Biochemist: How does a nanobody grip a site that mixes greasy side chains with charged ones, on both helices and loops? The target is an ADF-H domain-containing protein from Schistosoma.

Target sequence: MDSGIRCQQSCIEAFEALKIHKHQRYLLFRICNKKEIEFLAGGDRKKNYDDLKNELIKAAMEGDGRYAVYDYETEGQAATLIFILWVPSSLDPKVKLLYAASKEAFKAKLDGVKHEVQINDVDEIDEQEIYRKVHKLS

Starting nanobody: EVQLVESGGGLVQPGGSLRLSCAASDYISSFNYMGWYRQAPGKGREFVAAIRSDGNTIYADSVKGRFTISRDNSKNTVYLQMNSLRAEDTAVYYCAALRGRGSVSIYWGQGTQVTVSS

In silico complex, binder last:
Amino acid sequence: MDSGIRCQQSCIEAFEALKIHKHQRYLLFRICNKKEIEFLAGGDRKKNYDDLKNELIKAAMEGDGRYAVYDYETEGQAATLIFILWVPSSLDPKVKLLYAASKEAFKAKLDGVKHEVQINDVDEIDEQEIYRKVHKLS
Amino acid sequence: EVQLVESGGGLVQPGGSLRLSCAASDYISSFNYMGWYRQAPGKGREFVAAIRSDGNTIYADSVKGRFTISRDNSKNTVYLQMNSLRAEDTAVYYCAALRGRGSVSIYWGQGTQVTVSS
Repeated sequence: MDSGIRCQQSCIEAFEALKIHKHQRYLLFRICNKKEIEFLAGGDRKKNYDDLKNELIKAAMEGDGRYAVYDYETEGQAATLIFILWVPSSLDPKVKLLYAASKEAFKAKLDGVKHEVQINDVDEIDEQEIYRKVHKLS
Repeated sequence: EVQLVESGGGLVQPGGSLRLSCAASDYISSFNYMGWYRQAPGKGREFVAAIRSDGNTIYADSVKGRFTISRDNSKNTVYLQMNSLRAEDTAVYYCAALRGRGSVSIYWGQGTQVTVSS
């Protein structure tokens, strides 16, 4: 599926800053003008997954999805970058499709992402549910 | 059908206080997220404050320290106490709620006008 979507330079800059400099705990991106992915905001290192959850819920309230990158830390393991596709079930089907169709092209610009999860409901924005999805390979 | 009905809006002087109420037609404990958005003329709707089912509260930076969200389960109502009001707080205030159980359902009230003017 080809969305024709473009990634703004700010997205690449934000991702590299998180990956290399570790200034942010998470990044939020959205699709704007149906043609561009933009960097919306980041959470500093004091933020946690519950803070990200609040941002995802706010996106749903606005009738939108998100791409997110979360620097996930597991006890006894090195931190790992999680790509999150947030497409709440309440979205207009055209919006859901746009996020789904643009995902692979966007991820290709984010070198070093280890895991991807898709989340469609609020109860899936539980850190334990993310843990289970990330580790279900075993 | 869930309905949210706002009340308590009005005209108030700068520095004044106002309390908004949102009465729900369903138990407010059934919502994962309930709160307030506002929309000034010519602007998009913006987040103001919310309370989660676990009691955790969230505020926009522009209202922290001035606004307080709370709830009263016995009255099935969520409140927004607005203190130290400023002209930039002038907007239509909307109650909003979200419930997720296998799917996400979102509910909006009709809005109540708040005008801060001398």

Structural biologist: It has to cover the hydrocarbon while leaving polar groups with partners or water. All structures and binding effects here are computed, and none has been tested experimentally. Numbering is sequential along each chain, and changes are always in the binder.

Biochemist: Where does the A97P+R101A variant land relative to the starting design?

Structural biologist: Far below it in predicted binding. These CDR3 residues only graze the target, A97 at M61 and R101 at D121, yet the variant has no dependable docking arrangement. Proline might distort the loop's base, or the positive charge might be missed. The start remains our working design.

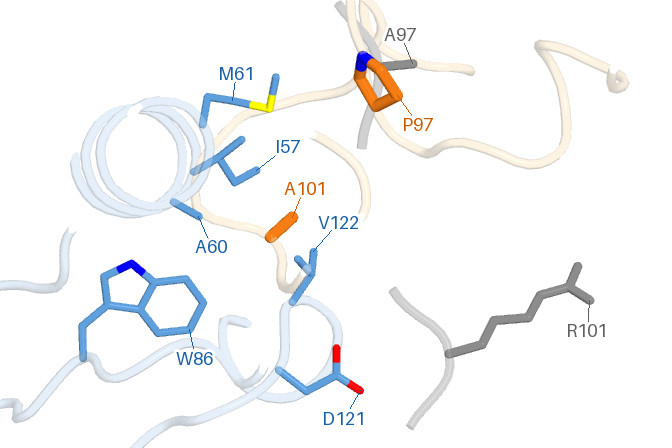
A97P+R101A overlaid on the earlier pose near target M61 and D121, with old side chains gray, new ones orange and target residues blue. In every panel, a dashed line is a polar contact in that particular model; the description keeps to bonds found in a majority of the models.

Biochemist: Does Y33V+L98F hold the target more tightly?

Structural biologist: Seemingly not; its predicted grip loosens drastically. Y33 in CDR1 originally covers target I57 and M61, while L98 in CDR3 meets M61 and V122. Shrinking one and enlarging the other may spoil that fit, but no reliable complex emerges to separate their effects.

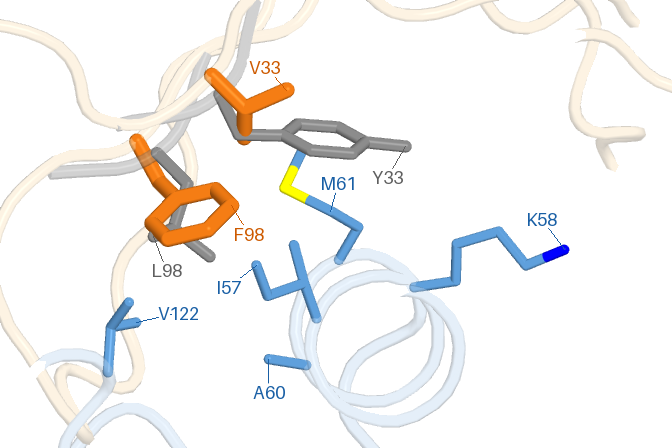
Y33V+L98F superimposed on the earlier pose, with target I57, M61 and V122.

Biochemist: What consequence does R52A+I106T have?

Structural biologist: Predicted binding becomes much weaker, and the placement is uncertain. R52 in CDR2 forms a salt bridge with target D50 and a hydrogen bond with N54, despite the like-charged K53 nearby. Alanine can do neither. Threonine also brings a hydroxyl to where CDR3's I106 meets the target's nonpolar A60 and M61.

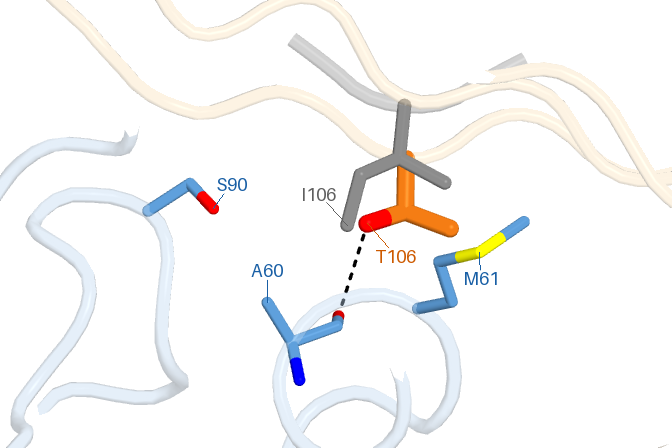
I106T beside target A60, M61 and S90.

Biochemist: Where does R52E+I106Y land?

Structural biologist: Far below the working design, with no trustworthy pose predicted. Glutamate could suit target K53 but would repel D50, and tyrosine may crowd A60 and M61. Either change could be responsible.

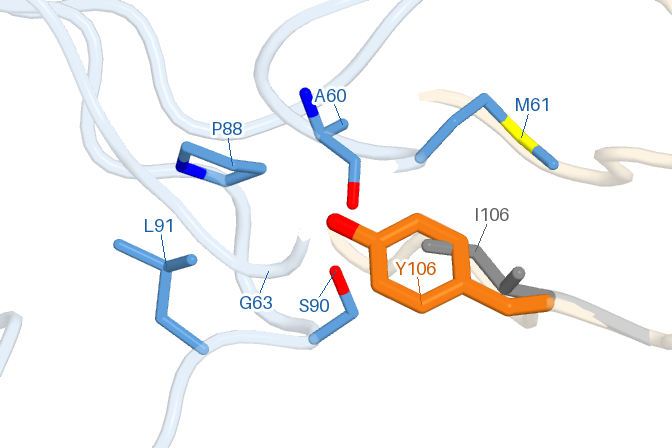
I106Y laid onto the earlier pose, near target A60, M61 and P88.

Biochemist: Does N32Y+Y33V hold on more tightly?

Structural biologist: Seemingly yes, in the prediction. In CDR1, N32 reaches only target V122, whereas Y32 spans I57 and V122. V33 keeps I57 but releases M61. In the binder's framework, Y37 gains contact and a hydrogen bond with target E62, while W108 leaves M61. The ring may cover the hydrophobic patch better from position 32. Evidently V33 can be accommodated, which casts suspicion on L98F earlier. Both changes carry forward.

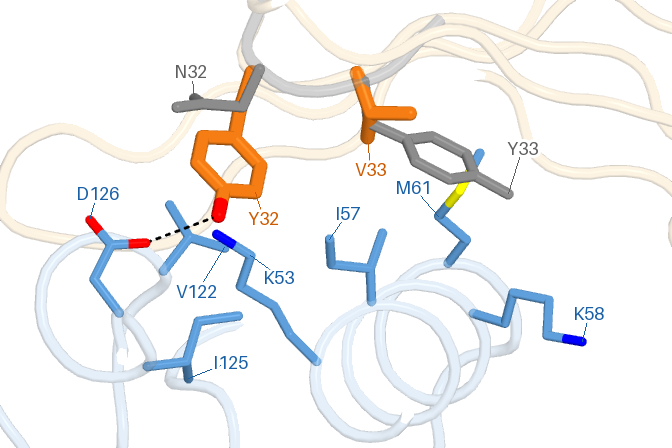
N32Y+Y33V among target I57, M61 and V122.

Biochemist: What does I106V do to binding?

Structural biologist: Binding is predicted to strengthen. Both side chains lie against target M61, and the binder's R101 gains a backbone hydrogen bond to target D121. Removing one carbon may let CDR3 settle better while the contact stays nonpolar. V106 joins the working design.

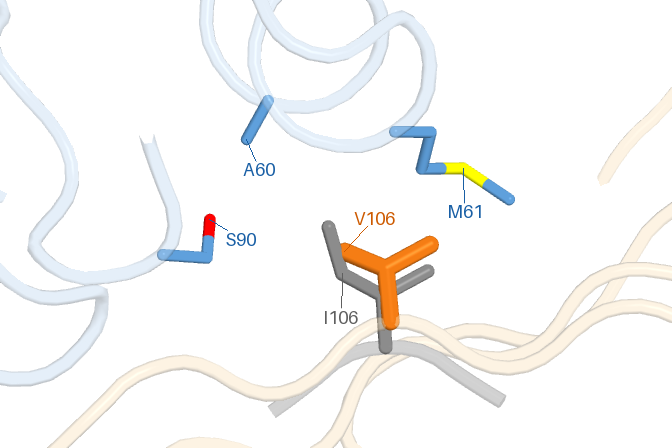
I106V next to target A60, M61 and S90.

Biochemist: Where does S103G+V104I land?

Structural biologist: Above the working design, by prediction. At CDR3 position 104, isoleucine retains valine's contacts with target P88, S90 and D121 and its backbone hydrogen bond to S89, and extends to W86 and V122. G103 only skims S89 and D121, and the backbone hydrogen bonds from binder residues 101 to 103 to D121 disappear. Better hydrophobic filling plausibly outweighs that loss, though glycine's flexibility could contribute. Both are kept.

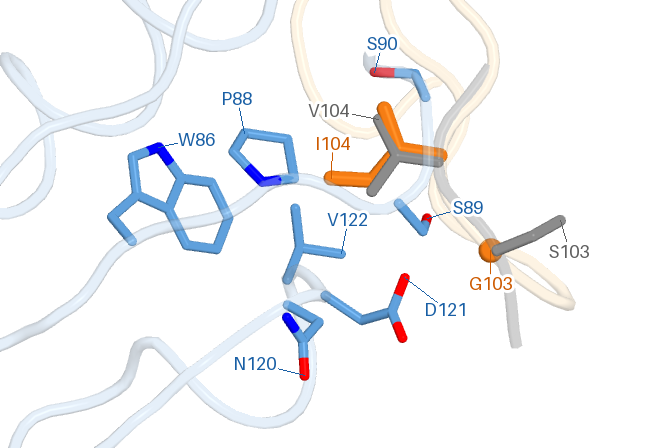
S103G+V104I with target W86, P88, S89, D121 and V122.

Biochemist: Does V33A+G103H grip more tightly?

Structural biologist: Seemingly not; the predicted grip is far looser, with no convincing pose. Alanine trims the side chain touching target I57. Histidine adds bulk near S89 and D121 and restricts the backbone more than glycine does. Their shares of the loss are unknown.

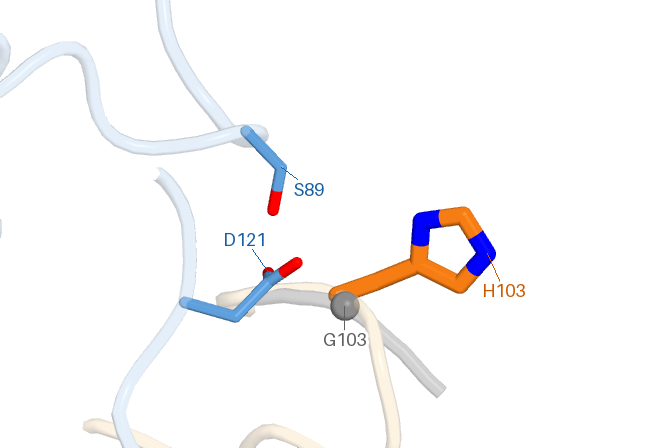
G103H placed on the earlier pose beside target S89 and D121.

Biochemist: What follows from A96T+I104R?

Structural biologist: Weaker predicted binding. R104 makes a salt bridge with target D121 and a hydrogen bond with S89, but gives up isoleucine's contacts with W86, P88, S90 and V122. At the base of CDR3, T96 rests against target M61, which alanine only brushes. An exposed ion pair may be poor payment for lost hydrophobic contact, although threonine could also cost something.

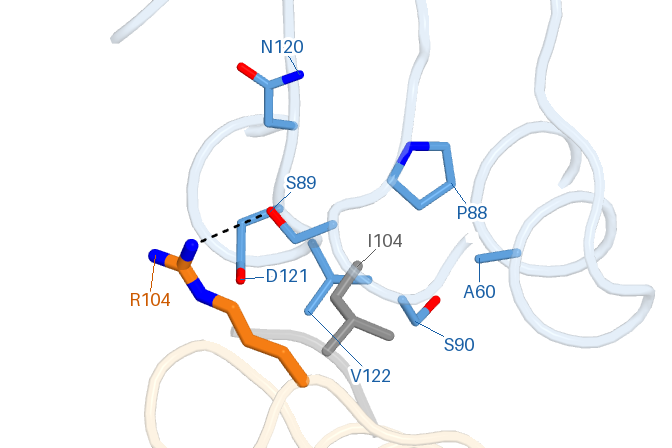
I104R near target P88, S89, D121 and V122.

Biochemist: Where does Y32M+V106I land?

Structural biologist: Far below in predicted binding. In the working design, Y32 now also hydrogen-bonds to target K53. Methionine loses that bond and I57, touching V122 and D123 instead. I106 still meets M61, but the binder's L98 trades M61 for V122. Losing the ring probably adds to the cost of undoing I106V.

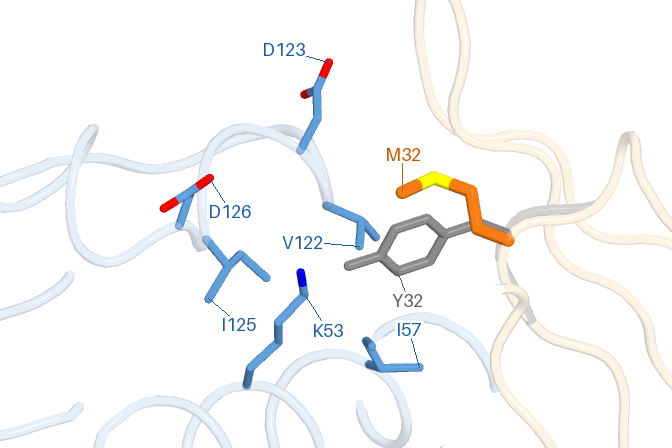
Y32M with target K53, I57, V122 and D123.

Biochemist: Does V33F+I104V hold on more tightly?

Structural biologist: Seemingly not; its modelled grip loosens. F33 adds target K58 and M61 to its I57 contact, but the hydrogen bonds from binder Y32 to K53 and Y37 to E62 vanish. V104 keeps target P88, S89 and S90 while losing W86, D121 and V122. The new ring may displace its neighbours while valine underfills its spot.

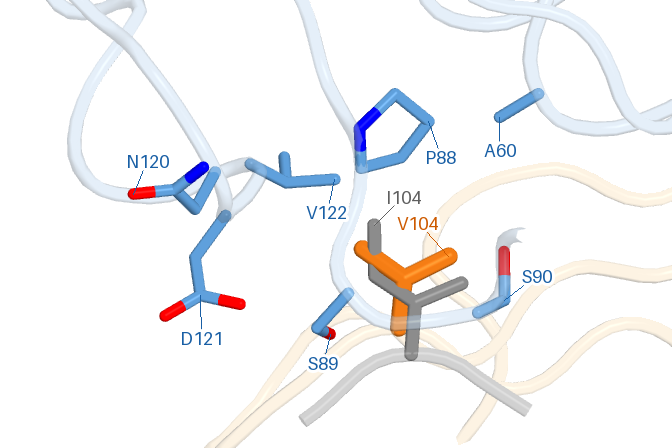
I104V beside target P88, S90, D121 and V122.

Biochemist: What consequence does Y32W have by itself?

Structural biologist: Binding is computed to weaken. Tryptophan retains target I57 and V122 and adds I125, but loses the hydrogen bond to K53. New contacts elsewhere, including binder R52 against I57, do not compensate. I infer that tyrosine's size and hydroxyl suit this border between hydrocarbon and charge.

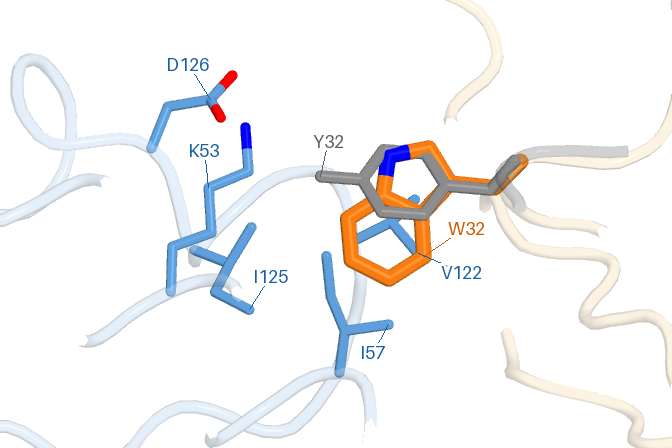
Y32W among target K53, I57, V122 and I125.

Biochemist: Where does A96Q+I104L land?

Structural biologist: Below the working design, as modelled. Leucine keeps the backbone bond to target S89 and contacts with S90, D121 and V122, but misses W86 and P88. Q96 presses against target M61, while binder Y37 loses M61 and its hydrogen bond to E62. The Y32 bond to K53 goes too. Leucine's different branching, crowding at 96, or both could explain it.

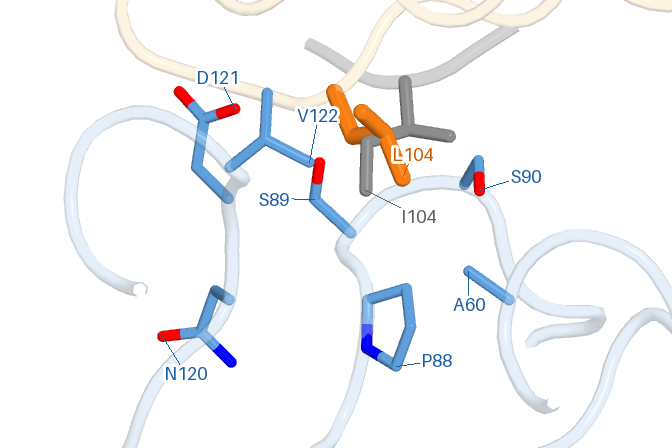
I104L near target P88, S90, D121 and V122.

Biochemist: Does Y32I+V106Y grip more tightly?

Structural biologist: Seemingly not; predicted binding falls sharply, and no credible arrangement appears. Isoleucine cannot hydrogen-bond to target K53 as Y32 does, and tyrosine is much larger than the valine beside target M61. Both variants with Y106 fare badly, but each carries another change.

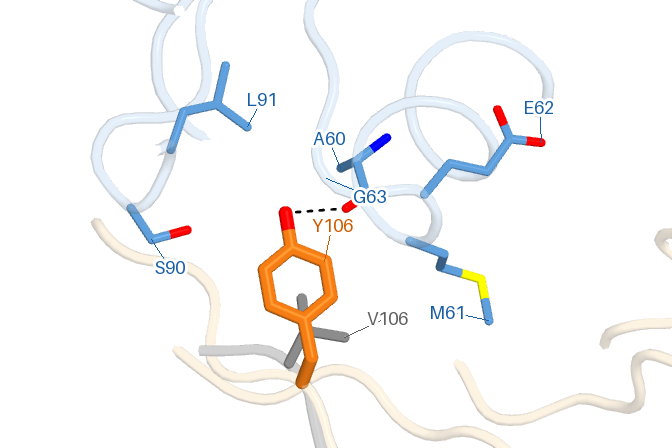
V106Y overlaid on the earlier pose, near target A60, M61 and S90.

Biochemist: What does I58T+I104Y do?

Structural biologist: Predicted binding becomes much weaker. In CDR2, T58 preserves the contact with target N54, and binder N56 gains hydrogen bonds to D50 and N54. Y104 still meets target P88, S90 and D121, but loses W86, V122 and the backbone bond to S89. Binder L98 also leaves M61. The ring may be too bulky to seat, though threonine's part is unresolved.

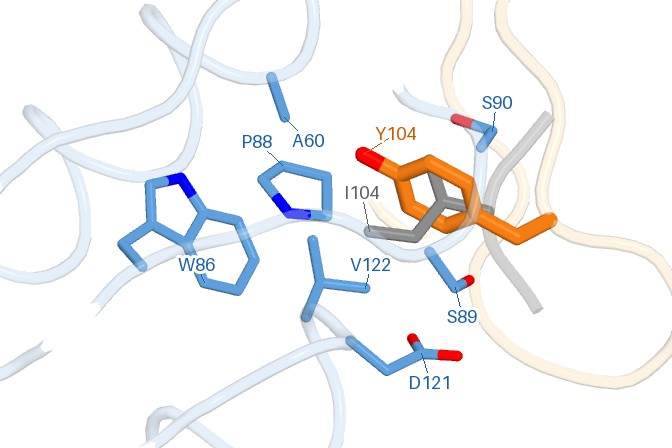
I104Y with target W86, P88, S89 and V122.

Biochemist: Where does Y32W+L98N land?

Structural biologist: Far below in the prediction, and the binder shifts position. N98 replaces leucine's nonpolar contacts with target A60 and M61 with a hydrogen bond to the A60 backbone. W32 keeps I57 and V122 and reaches A60 and W86, but lacks the K53 bond. Binder R52 loses its bonds to D50 and N54, and I104 loses W86. Since Y32W alone costs less, a polar residue at 98 probably deepens the loss.

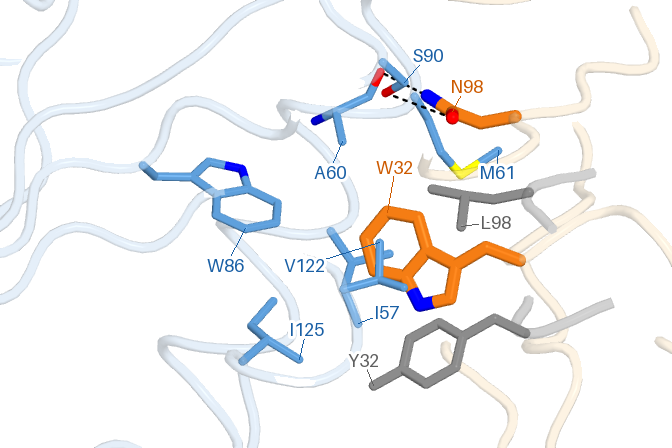
Y32W+L98N amid target I57, A60, M61, W86 and V122.

Biochemist: Which design comes out best overall?

Structural biologist: The one carrying N32Y+Y33V+S103G+V104I+I106V. It is predicted to bind far better than the start, with a confidently modelled interface.

Final nanobody: EVQLVESGGGLVQPGGSLRLSCAASDYISSFYVMGWYRQAPGKGREFVAAIRSDGNTIYADSVKGRFTISRDNSKNTVYLQMNSLRAEDTAVYYCAALRGRGGISVYWGQGTQVTVSS

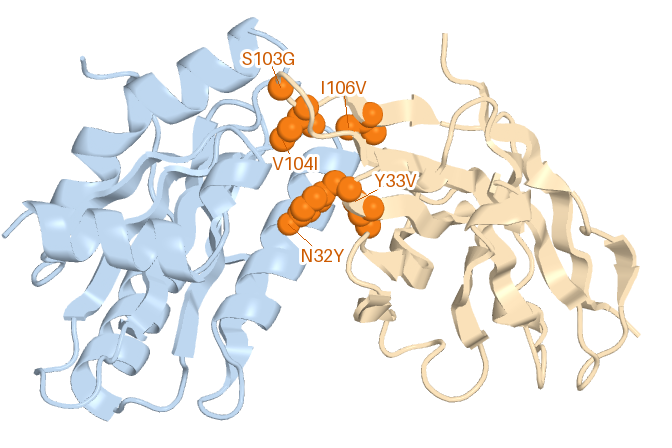
The whole final complex, with the target pale blue, the binder pale orange and side chains that differ from the start as orange spheres.

Biochemist: So what does this target want from a binder?

Structural biologist: The predictions favor closely fitted hydrophobic side chains with polar contacts around them. Tyrosine at 32 covers target I57 and V122 and bonds to K53, with a compact valine beside it at 33. Leucine at 98 and valine at 106 cover M61. Isoleucine at 104 reaches W86, P88 and V122 while its backbone bonds to S89, next to glycine at 103. Around this core, binder R52 pairs with target D50 and N54, Y37 meets M61 and E62, F47 meets K58, and I58 meets N54.

The predictions discourage replacing Y32, removing R52's positive charge, putting aromatic rings at 98, 104 or 106, and trading hydrophobic contact for polar bonds at 98 or 104. Most of those warnings rest on paired changes, so only the preferences for valine over isoleucine at 106 and tyrosine over tryptophan at 32 are isolated.